The target was a bacterial macro domain-containing protein.

Target sequence: MHIEKLEPGEVFVFGANATGAHGAGAARTAYEKFGAVWGQGNGLQGQSYGIDTMSGREVMAREVDVFLDFARQHPELTFLVTPIGCGIAGYTPAEVAPLFGDVPENVVLPEQFTEVLGD

Starting minibinder: QLSDEELFKLFFDEKGNYTPDGFDAKKATRAEMIQVFNFADSEGLTDEQRKALYDAIDEWLDKN

Backbone model:
Amino acid sequence: MHIEKLEPGEVFVFGANATGAHGAGAARTAYEKFGAVWGQGNGLQGQSYGIDTMSGREVMAREVDVFLDFARQHPELTFLVTPIGCGIAGYTPAEVAPLFGDVPENVVLPEQFTEVLGD
Amino acid sequence: QLSDEELFKLFFDEKGNYTPDGFDAKKATRAEMIQVFNFADSEGLTDEQRKALYDAIDEWLDKN
Repeated sequence: MHIEKLEPGEVFVFGANATGAHGAGAARTAYEKFGAVWGQGNGLQGQSYGIDTMSGREVMAREVDVFLDFARQHPELTFLVTPIGCGIAGYTPAEVAPLFGDVPENVVLPEQFTEVLGD
Repeated sequence: QLSDEELFKLFFDEKGNYTPDGFDAKKATRAEMIQVFNFADSEGLTDEQRKALYDAIDEWLDKN
């Protein structure tokens, strides 16, 4: 899925780093278009949500769990997940998709992850 | 692994202007691009210099 614009209530979920340097990839899109805050790593930022994929697998797994809990608390929002961790962080979809094993209805996974999970 | 001074000379001339002749993003390894990304976040660069480095990272991501 290529996300060029958002409707109200949609949130662009992107792979972030701990320092909030949103200079490239999906983070740059979030910064330029969807209200991500330079200097803020994880969490809700405008119409975007950052998941730290650059601080190791264990941190990434915890950040995904935090994200999923956040999404469950906000059923009025729709979260559009990019293939987080699969850019400069260097993970494969096979490594990341299993972290999204129990997603609420308001979380939309990218095709790269749904293909791994078998729909 | 390159130092910040070596990275600066790869991308910028002695006046600080971006010099595209010094780097080929297509041939960079992921480890090299992580160094460029960390260098782009350093404090000694102008906004224009940072943008040039981030553009180079995006070109690499498009190819990899």

Everything said here about binding comes from a computed assessment of a predicted interface, and neither structures nor outcomes were measured.

The first mutant, L61->F in the binder's helix 3, was predicted to diminish binding. The leucine had rested against G87 and I88 in a target loop, and with phenylalanine there the complex could not be modelled reliably. A rigid ring may have been too bulky so close to the loop's backbone. The starting design remained the current lead.

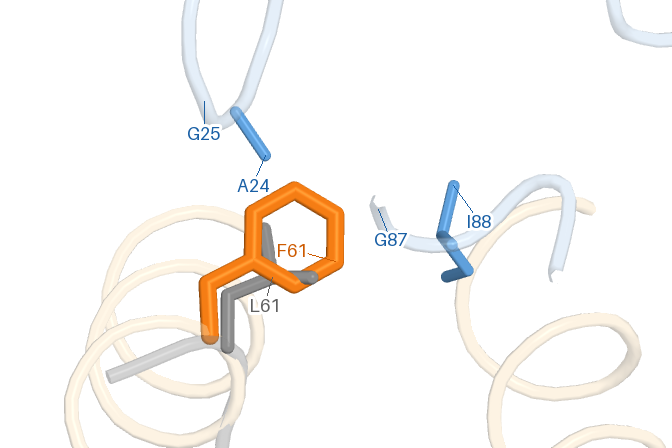
L61->F beside target G87 and I88, with the old side chain in gray, the new one in orange and target residues in blue. Throughout, dashed lines are the polar contacts of just the one model drawn; some don't hold up in repeat predictions, and the text doesn't count them.

With L61->V, predicted binding was essentially unchanged. Valine still reached target G87 and I88, so a smaller aliphatic group apparently sufficed. Nearby, binder F37 traded target I88 for M54, binder W60 picked up I88, and binder I57 lost target A24. The substitution was not kept.

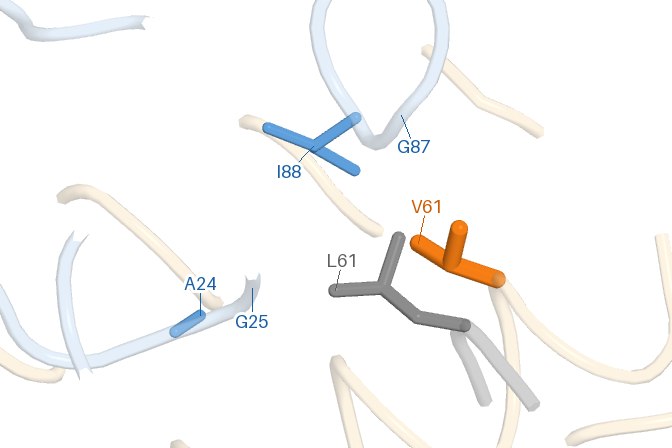
L61->V with target A24, G25, G87 and I88.

R30->A, in helix 2, was predicted to diminish binding. The arginine had lain against target G90, and the alanine mutant had no dependable placement on the target. A methyl group probably could not span the distance to that loop.

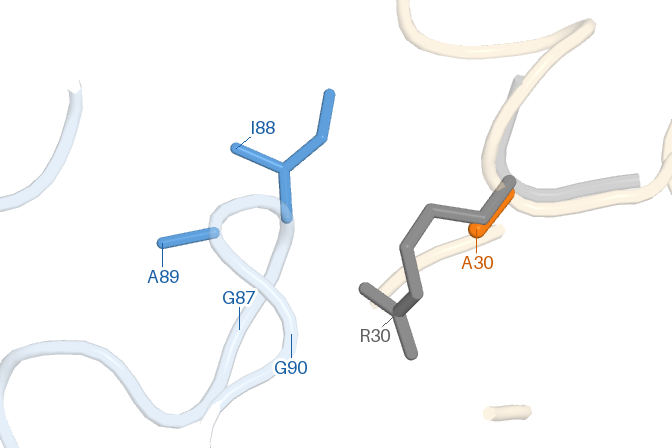
R30->A, overlaid on the earlier design's pose, near target residues G87 to G90.

Combining F37->Y in helix 2 with I57->N in helix 3 diminished predicted binding. F37 had packed against target N17 and I88, and I57 against target A24, but the mutant's binding mode was uncertain. Both substitutions put polar groups where nonpolar ones had made contact, which may have been costly, though neither could be blamed individually.

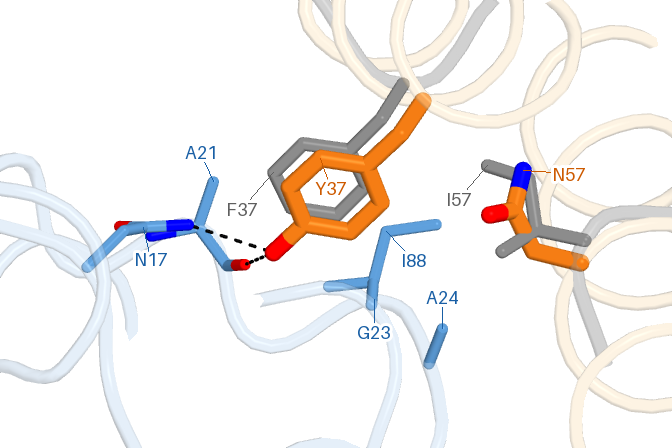
F37->Y and I57->N with target N17, A24 and I88.

For D58->M in helix 3, the prediction was diminished binding. The aspartate had touched target A24, hydrogen-bonded to the backbone of G25 and formed a salt bridge with R28. Methionine has no charge and is a poor hydrogen-bond partner, which may explain why no trustworthy complex emerged.

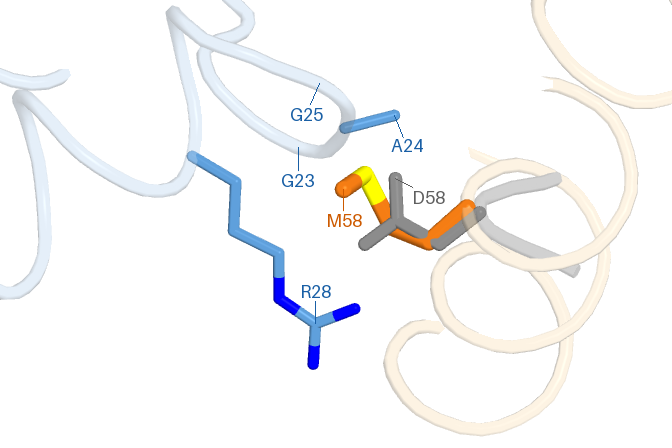
D58->M, superimposed on the earlier design's pose, beside target A24, G25 and R28.

I57->V was predicted to boost binding. The valine kept the contact with target A24, and binder F37 now reached that alanine too. Removing one methylene plausibly let helices 2 and 3 settle more closely around A24 while keeping the position nonpolar. This mutant became the current lead.

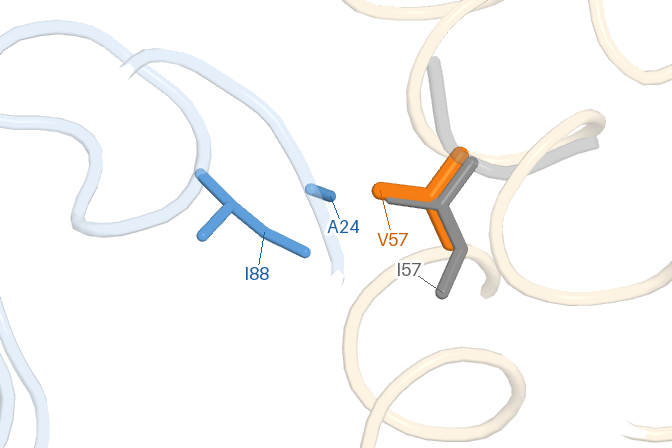
I57->V with target A24 and I88.

The pairing of I34->K in helix 2 and D47->K in helix 3 boosted predicted binding. I34 had leaned on target I88, whereas the lysine lay along target M54 and hydrogen-bonded to the backbone of A89, a natural use of a hydrocarbon stem with a polar tip. Binder F37 also gained target M54, and binder V57 gained target I88. Residue 47 made no persistent contact as either amino acid. That made K34 the likelier contributor, but an effect of the charge reversal at 47 could not be excluded. Both lysines were carried into the current lead.

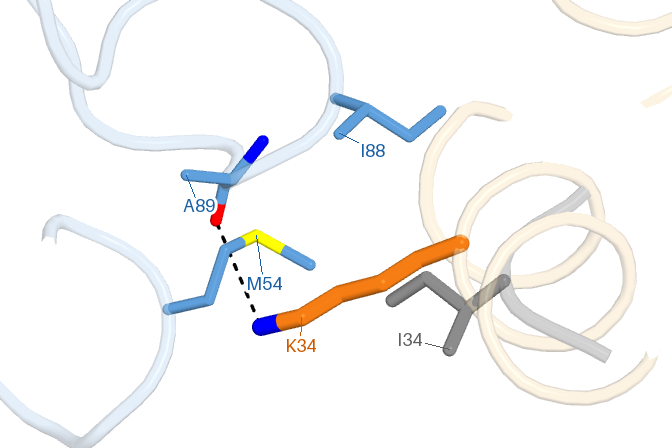
I34->K with target M54, I88 and A89.

D58->L was predicted to diminish binding sharply. Leucine preserved the packing that the aspartate now made against target A24 and R28, but lost both the G25 hydrogen bond and the R28 salt bridge. Together with the methionine result, this suggested that filling the space was not enough and that the site needed a polar partner.

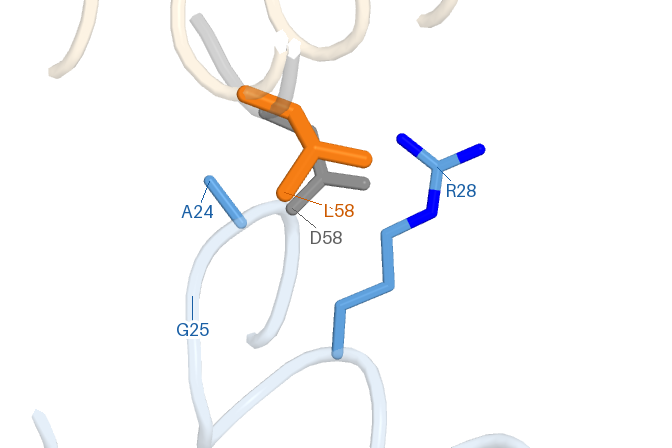
D58->L beside target A24, G25 and R28.

A large boost in predicted binding came from Y54->F in the binder's helix 3. Both rings sat against target G23 and W38, so the tyrosine hydroxyl had not been needed for those contacts. Elsewhere, binder F37 gained packing against target N17, and binder D41 added a hydrogen bond to the same asparagine. The hydroxyl may have been awkward to accommodate, with its removal letting the binder seat better. The current lead now carried F54 along with V57, K34 and K47.

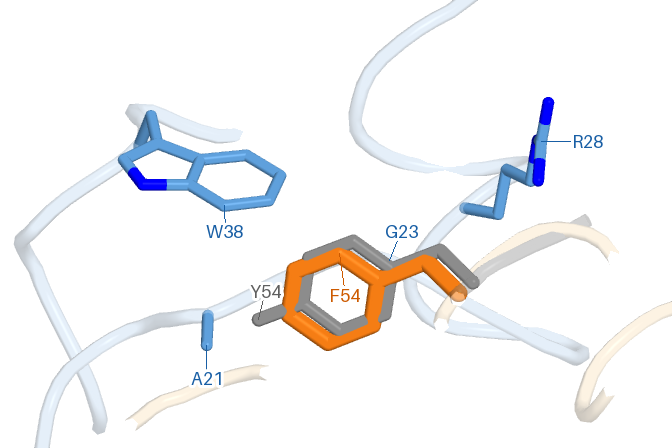
Y54->F with target G23 and W38.

On its own, F37->Y was predicted to diminish binding. The phenylalanine had contacted target N17, A24 and M54. Tyrosine kept M54, touched I88 and hydrogen-bonded to N17, but left A24. Binder D41 gained some packing on target T19 while losing its own bond to N17. The hydroxyl thus seemed to replace an existing hydrogen bond, at the expense of the ring's fit.

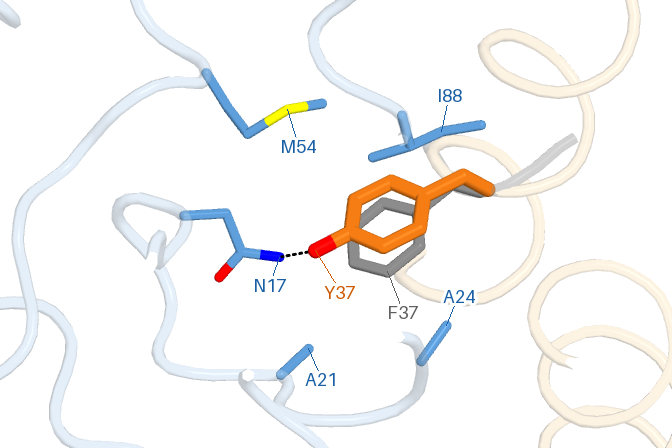
F37->Y among target N17, A24, M54 and I88.

Predicted binding was greatly diminished when D55->K and D58->E were made together in helix 3. Both aspartates had formed salt bridges with target R28. K55 found no lasting partner, and E58 kept A24 and the G25 hydrogen bond but no longer engaged the arginine. Binder K51 also moved away from R28, and binder F37 picked up target I88. Losing both salt bridges and facing an arginine with a lysine was a plausible cause, although the two substitutions were not separated.

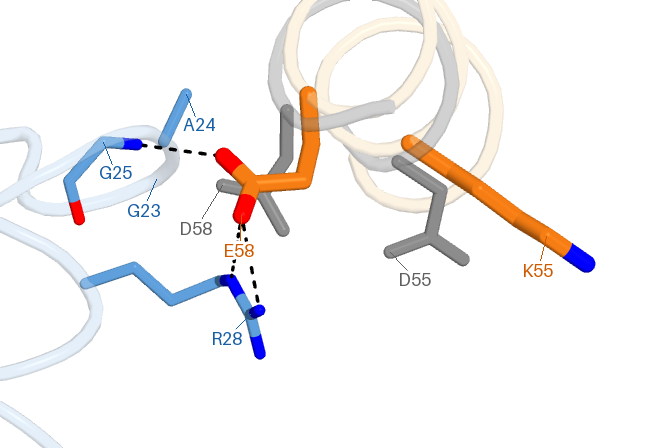
D55->K and D58->E with target A24, G25 and R28.

D58->H left predicted binding about where it was. Histidine gave up the salt bridge but packed against target A24, G25 and R28, and retained the hydrogen bond to the G25 backbone. Set beside leucine, this suggested that the hydrogen bond mattered more than the negative charge, at least while binder D55 still paired with R28. The current lead kept its aspartate.

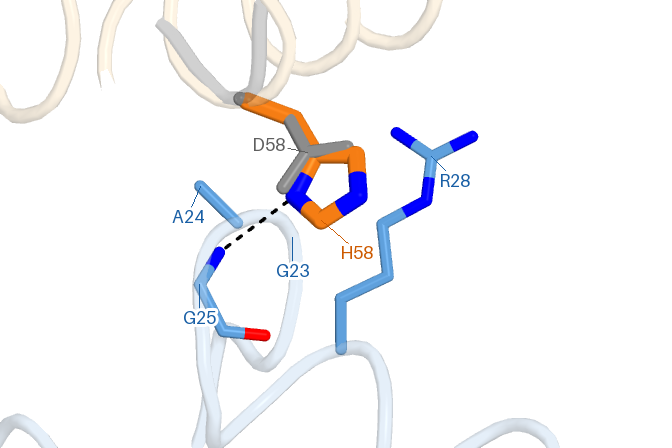
D58->H beside target A24, G25 and R28.

K51->P, in helix 3, was predicted to diminish binding severely. The lysine had sat near target R28, and proline removed that like-charge pairing without making a steady contact itself. However, binder F37 lost target A24, D41 lost its bond to target N17, and D58 stopped packing against R28, while binder R30, F37 and W60 all picked up target I88. Proline lacks the amide hydrogen that a helix relies on, so it probably distorted helix 3 and shifted the whole interface.

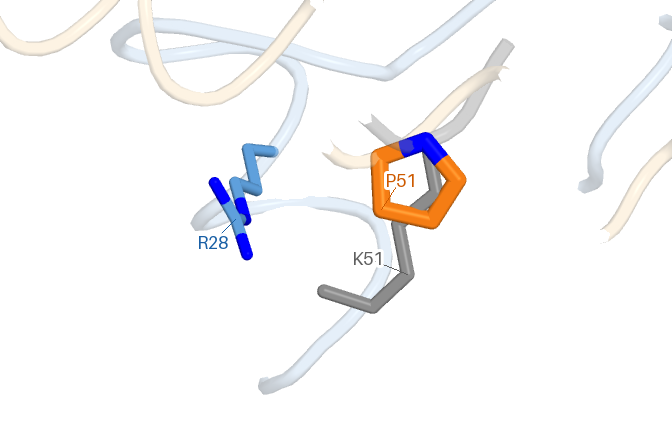
K51->P near target R28.

The mutant carrying M33->N in helix 2 and D58->I in helix 3 had much diminished predicted binding. M33 had only grazed target I88, while D58 had held G25 and R28, and no convincing arrangement of the complex was found without them. Another nonpolar residue at 58 fitted the earlier pattern, though asparagine, a poor helix former, could also have contributed.

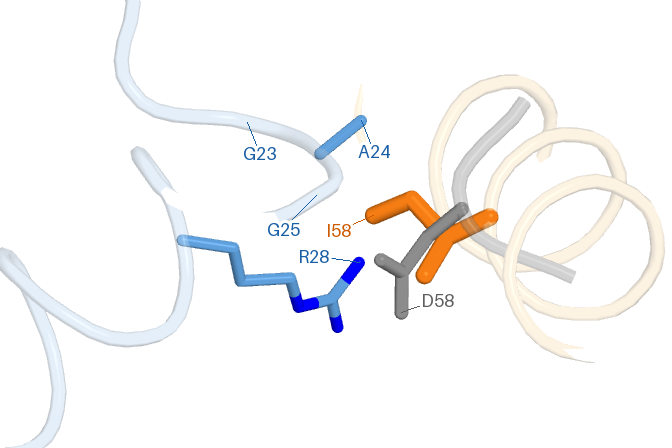
D58->I, placed on the earlier design's pose, with target A24, G25 and R28.

Together, K51->E and F54->Q in helix 3 were predicted to diminish binding substantially. K51 had been close to target R28 and F54 had covered target G23 and W38, but the mutant's position on the target was unresolved. Glutamate might in principle have complemented the arginine, so the loss of the aromatic ring was the more natural suspect. This mutant could not distinguish the two effects.

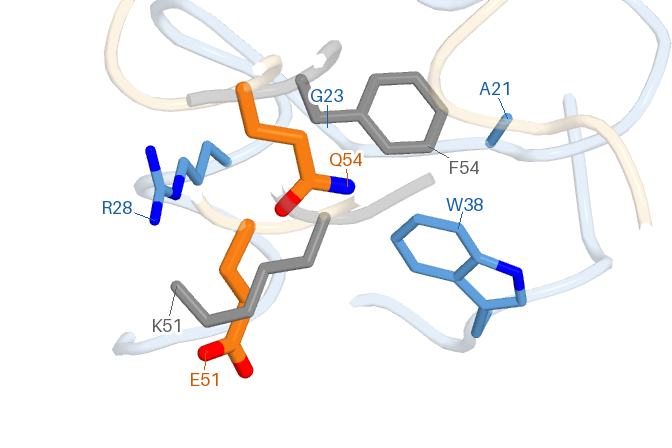
K51->E and F54->Q with target G23, R28 and W38.

F37->Y combined with V57->L diminished predicted binding markedly. Tyrosine again hydrogen-bonded to target N17 and packed on M54 and I88, while leucine kept only I88 of the valine's contacts, so neither position touched target A24 any longer. Binder D41 lost its N17 bond and D58 its packing on R28, with new contacts from D41 to target T19 and from binder W60 to I88 evidently not compensating. The drop exceeded that for tyrosine alone, suggesting that the larger residue at 57 added to the damage.

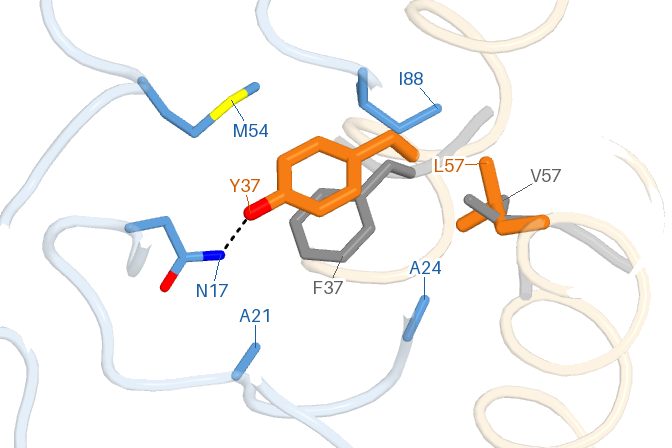
F37->Y and V57->L among target N17, A24, M54 and I88.

With F37->L, binding was predicted to diminish steeply. Leucine touched only target I88, where the ring had bridged N17, A24 and M54. Binder W60 also moved onto I88, and both the D41 bond to target N17 and the D58 packing on target R28 disappeared. Hydrophobicity alone was apparently insufficient, and the breadth of the phenyl ring seemed necessary to reach all three partners.

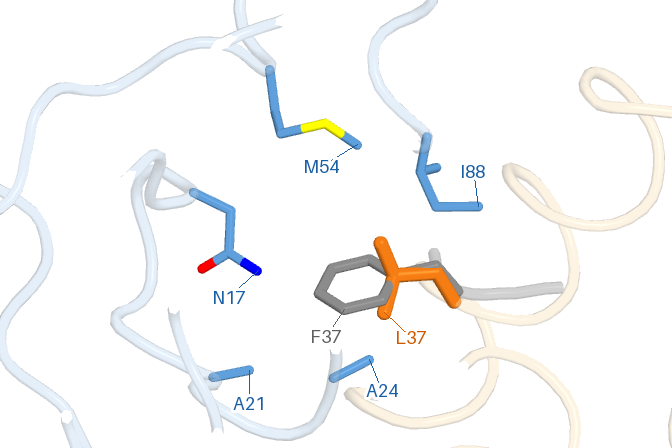
F37->L with target N17, A24, M54 and I88.

R30->K was predicted to diminish binding by a wide margin. In the current lead, the arginine hydrogen-bonded to the backbone of target G87 and lay against G90. Lysine bonded to the backbone of target C86 instead and lost G90, while binder V57 lost target I88 and F37 gained it. Since the charge was preserved, the length and flat guanidinium group of arginine were probably what suited this glycine-rich loop, consistent with the alanine result.

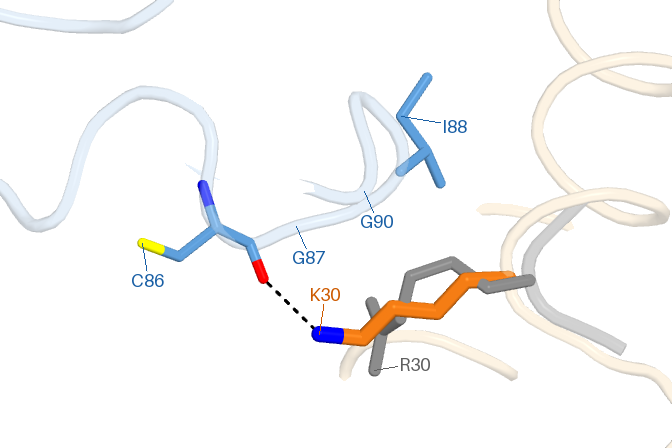
R30->K beside target C86, G87, I88 and G90.

The best design overall carried I34->K, D47->K, Y54->F and I57->V. Its interface was modelled with confidence, and its predicted binding was greatly boosted over the start.

Final minibinder: QLSDEELFKLFFDEKGNYTPDGFDAKKATRAEMKQVFNFADSEGLTKEQRKALFDAVDEWLDKN

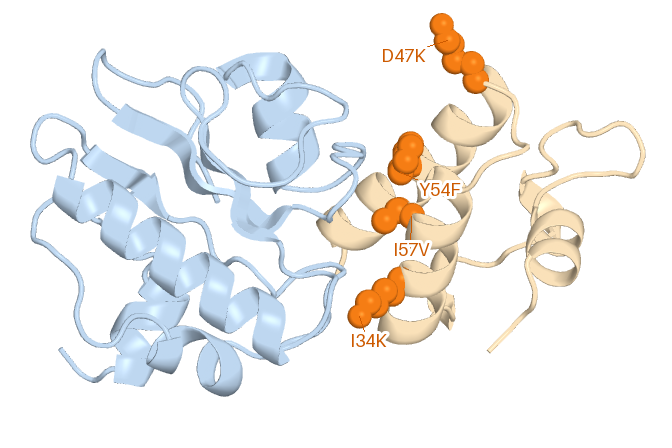
The whole final complex, with the target in pale blue, the binder in pale orange and the side chains that differ from the start as orange spheres.

For this target, the predictions favored a binder that laid two helices across a mostly loop-built surface, with closely fitted nonpolar groups and hydrogen bonds to exposed backbone. On helix 2, they favored arginine at 30 against target G87 and G90, and phenylalanine at 37 spanning target N17, A24 and M54. D41, never itself varied, bonded to target N17 and T19. Lysine at 34 lay on target M54, though its A89 bond did not persist in the final model and it was only tested alongside K47.

On helix 3, the predictions favored phenylalanine at 54 against target G23 and W38, a small valine at 57 against A24 and I88, and leucine or valine at 61 against G87 and I88. Position 58 appeared to need a hydrogen-bond partner for the target's G25 backbone, either aspartate or histidine, with D55 left in place to pair with target R28. The predictions argued against hydroxyls on the rings at 37 and 54, leucine at 37, extra bulk at 57 or 61, nonpolar residues at 58, alanine or lysine at 30, proline at 51, and giving up both salt bridges to R28.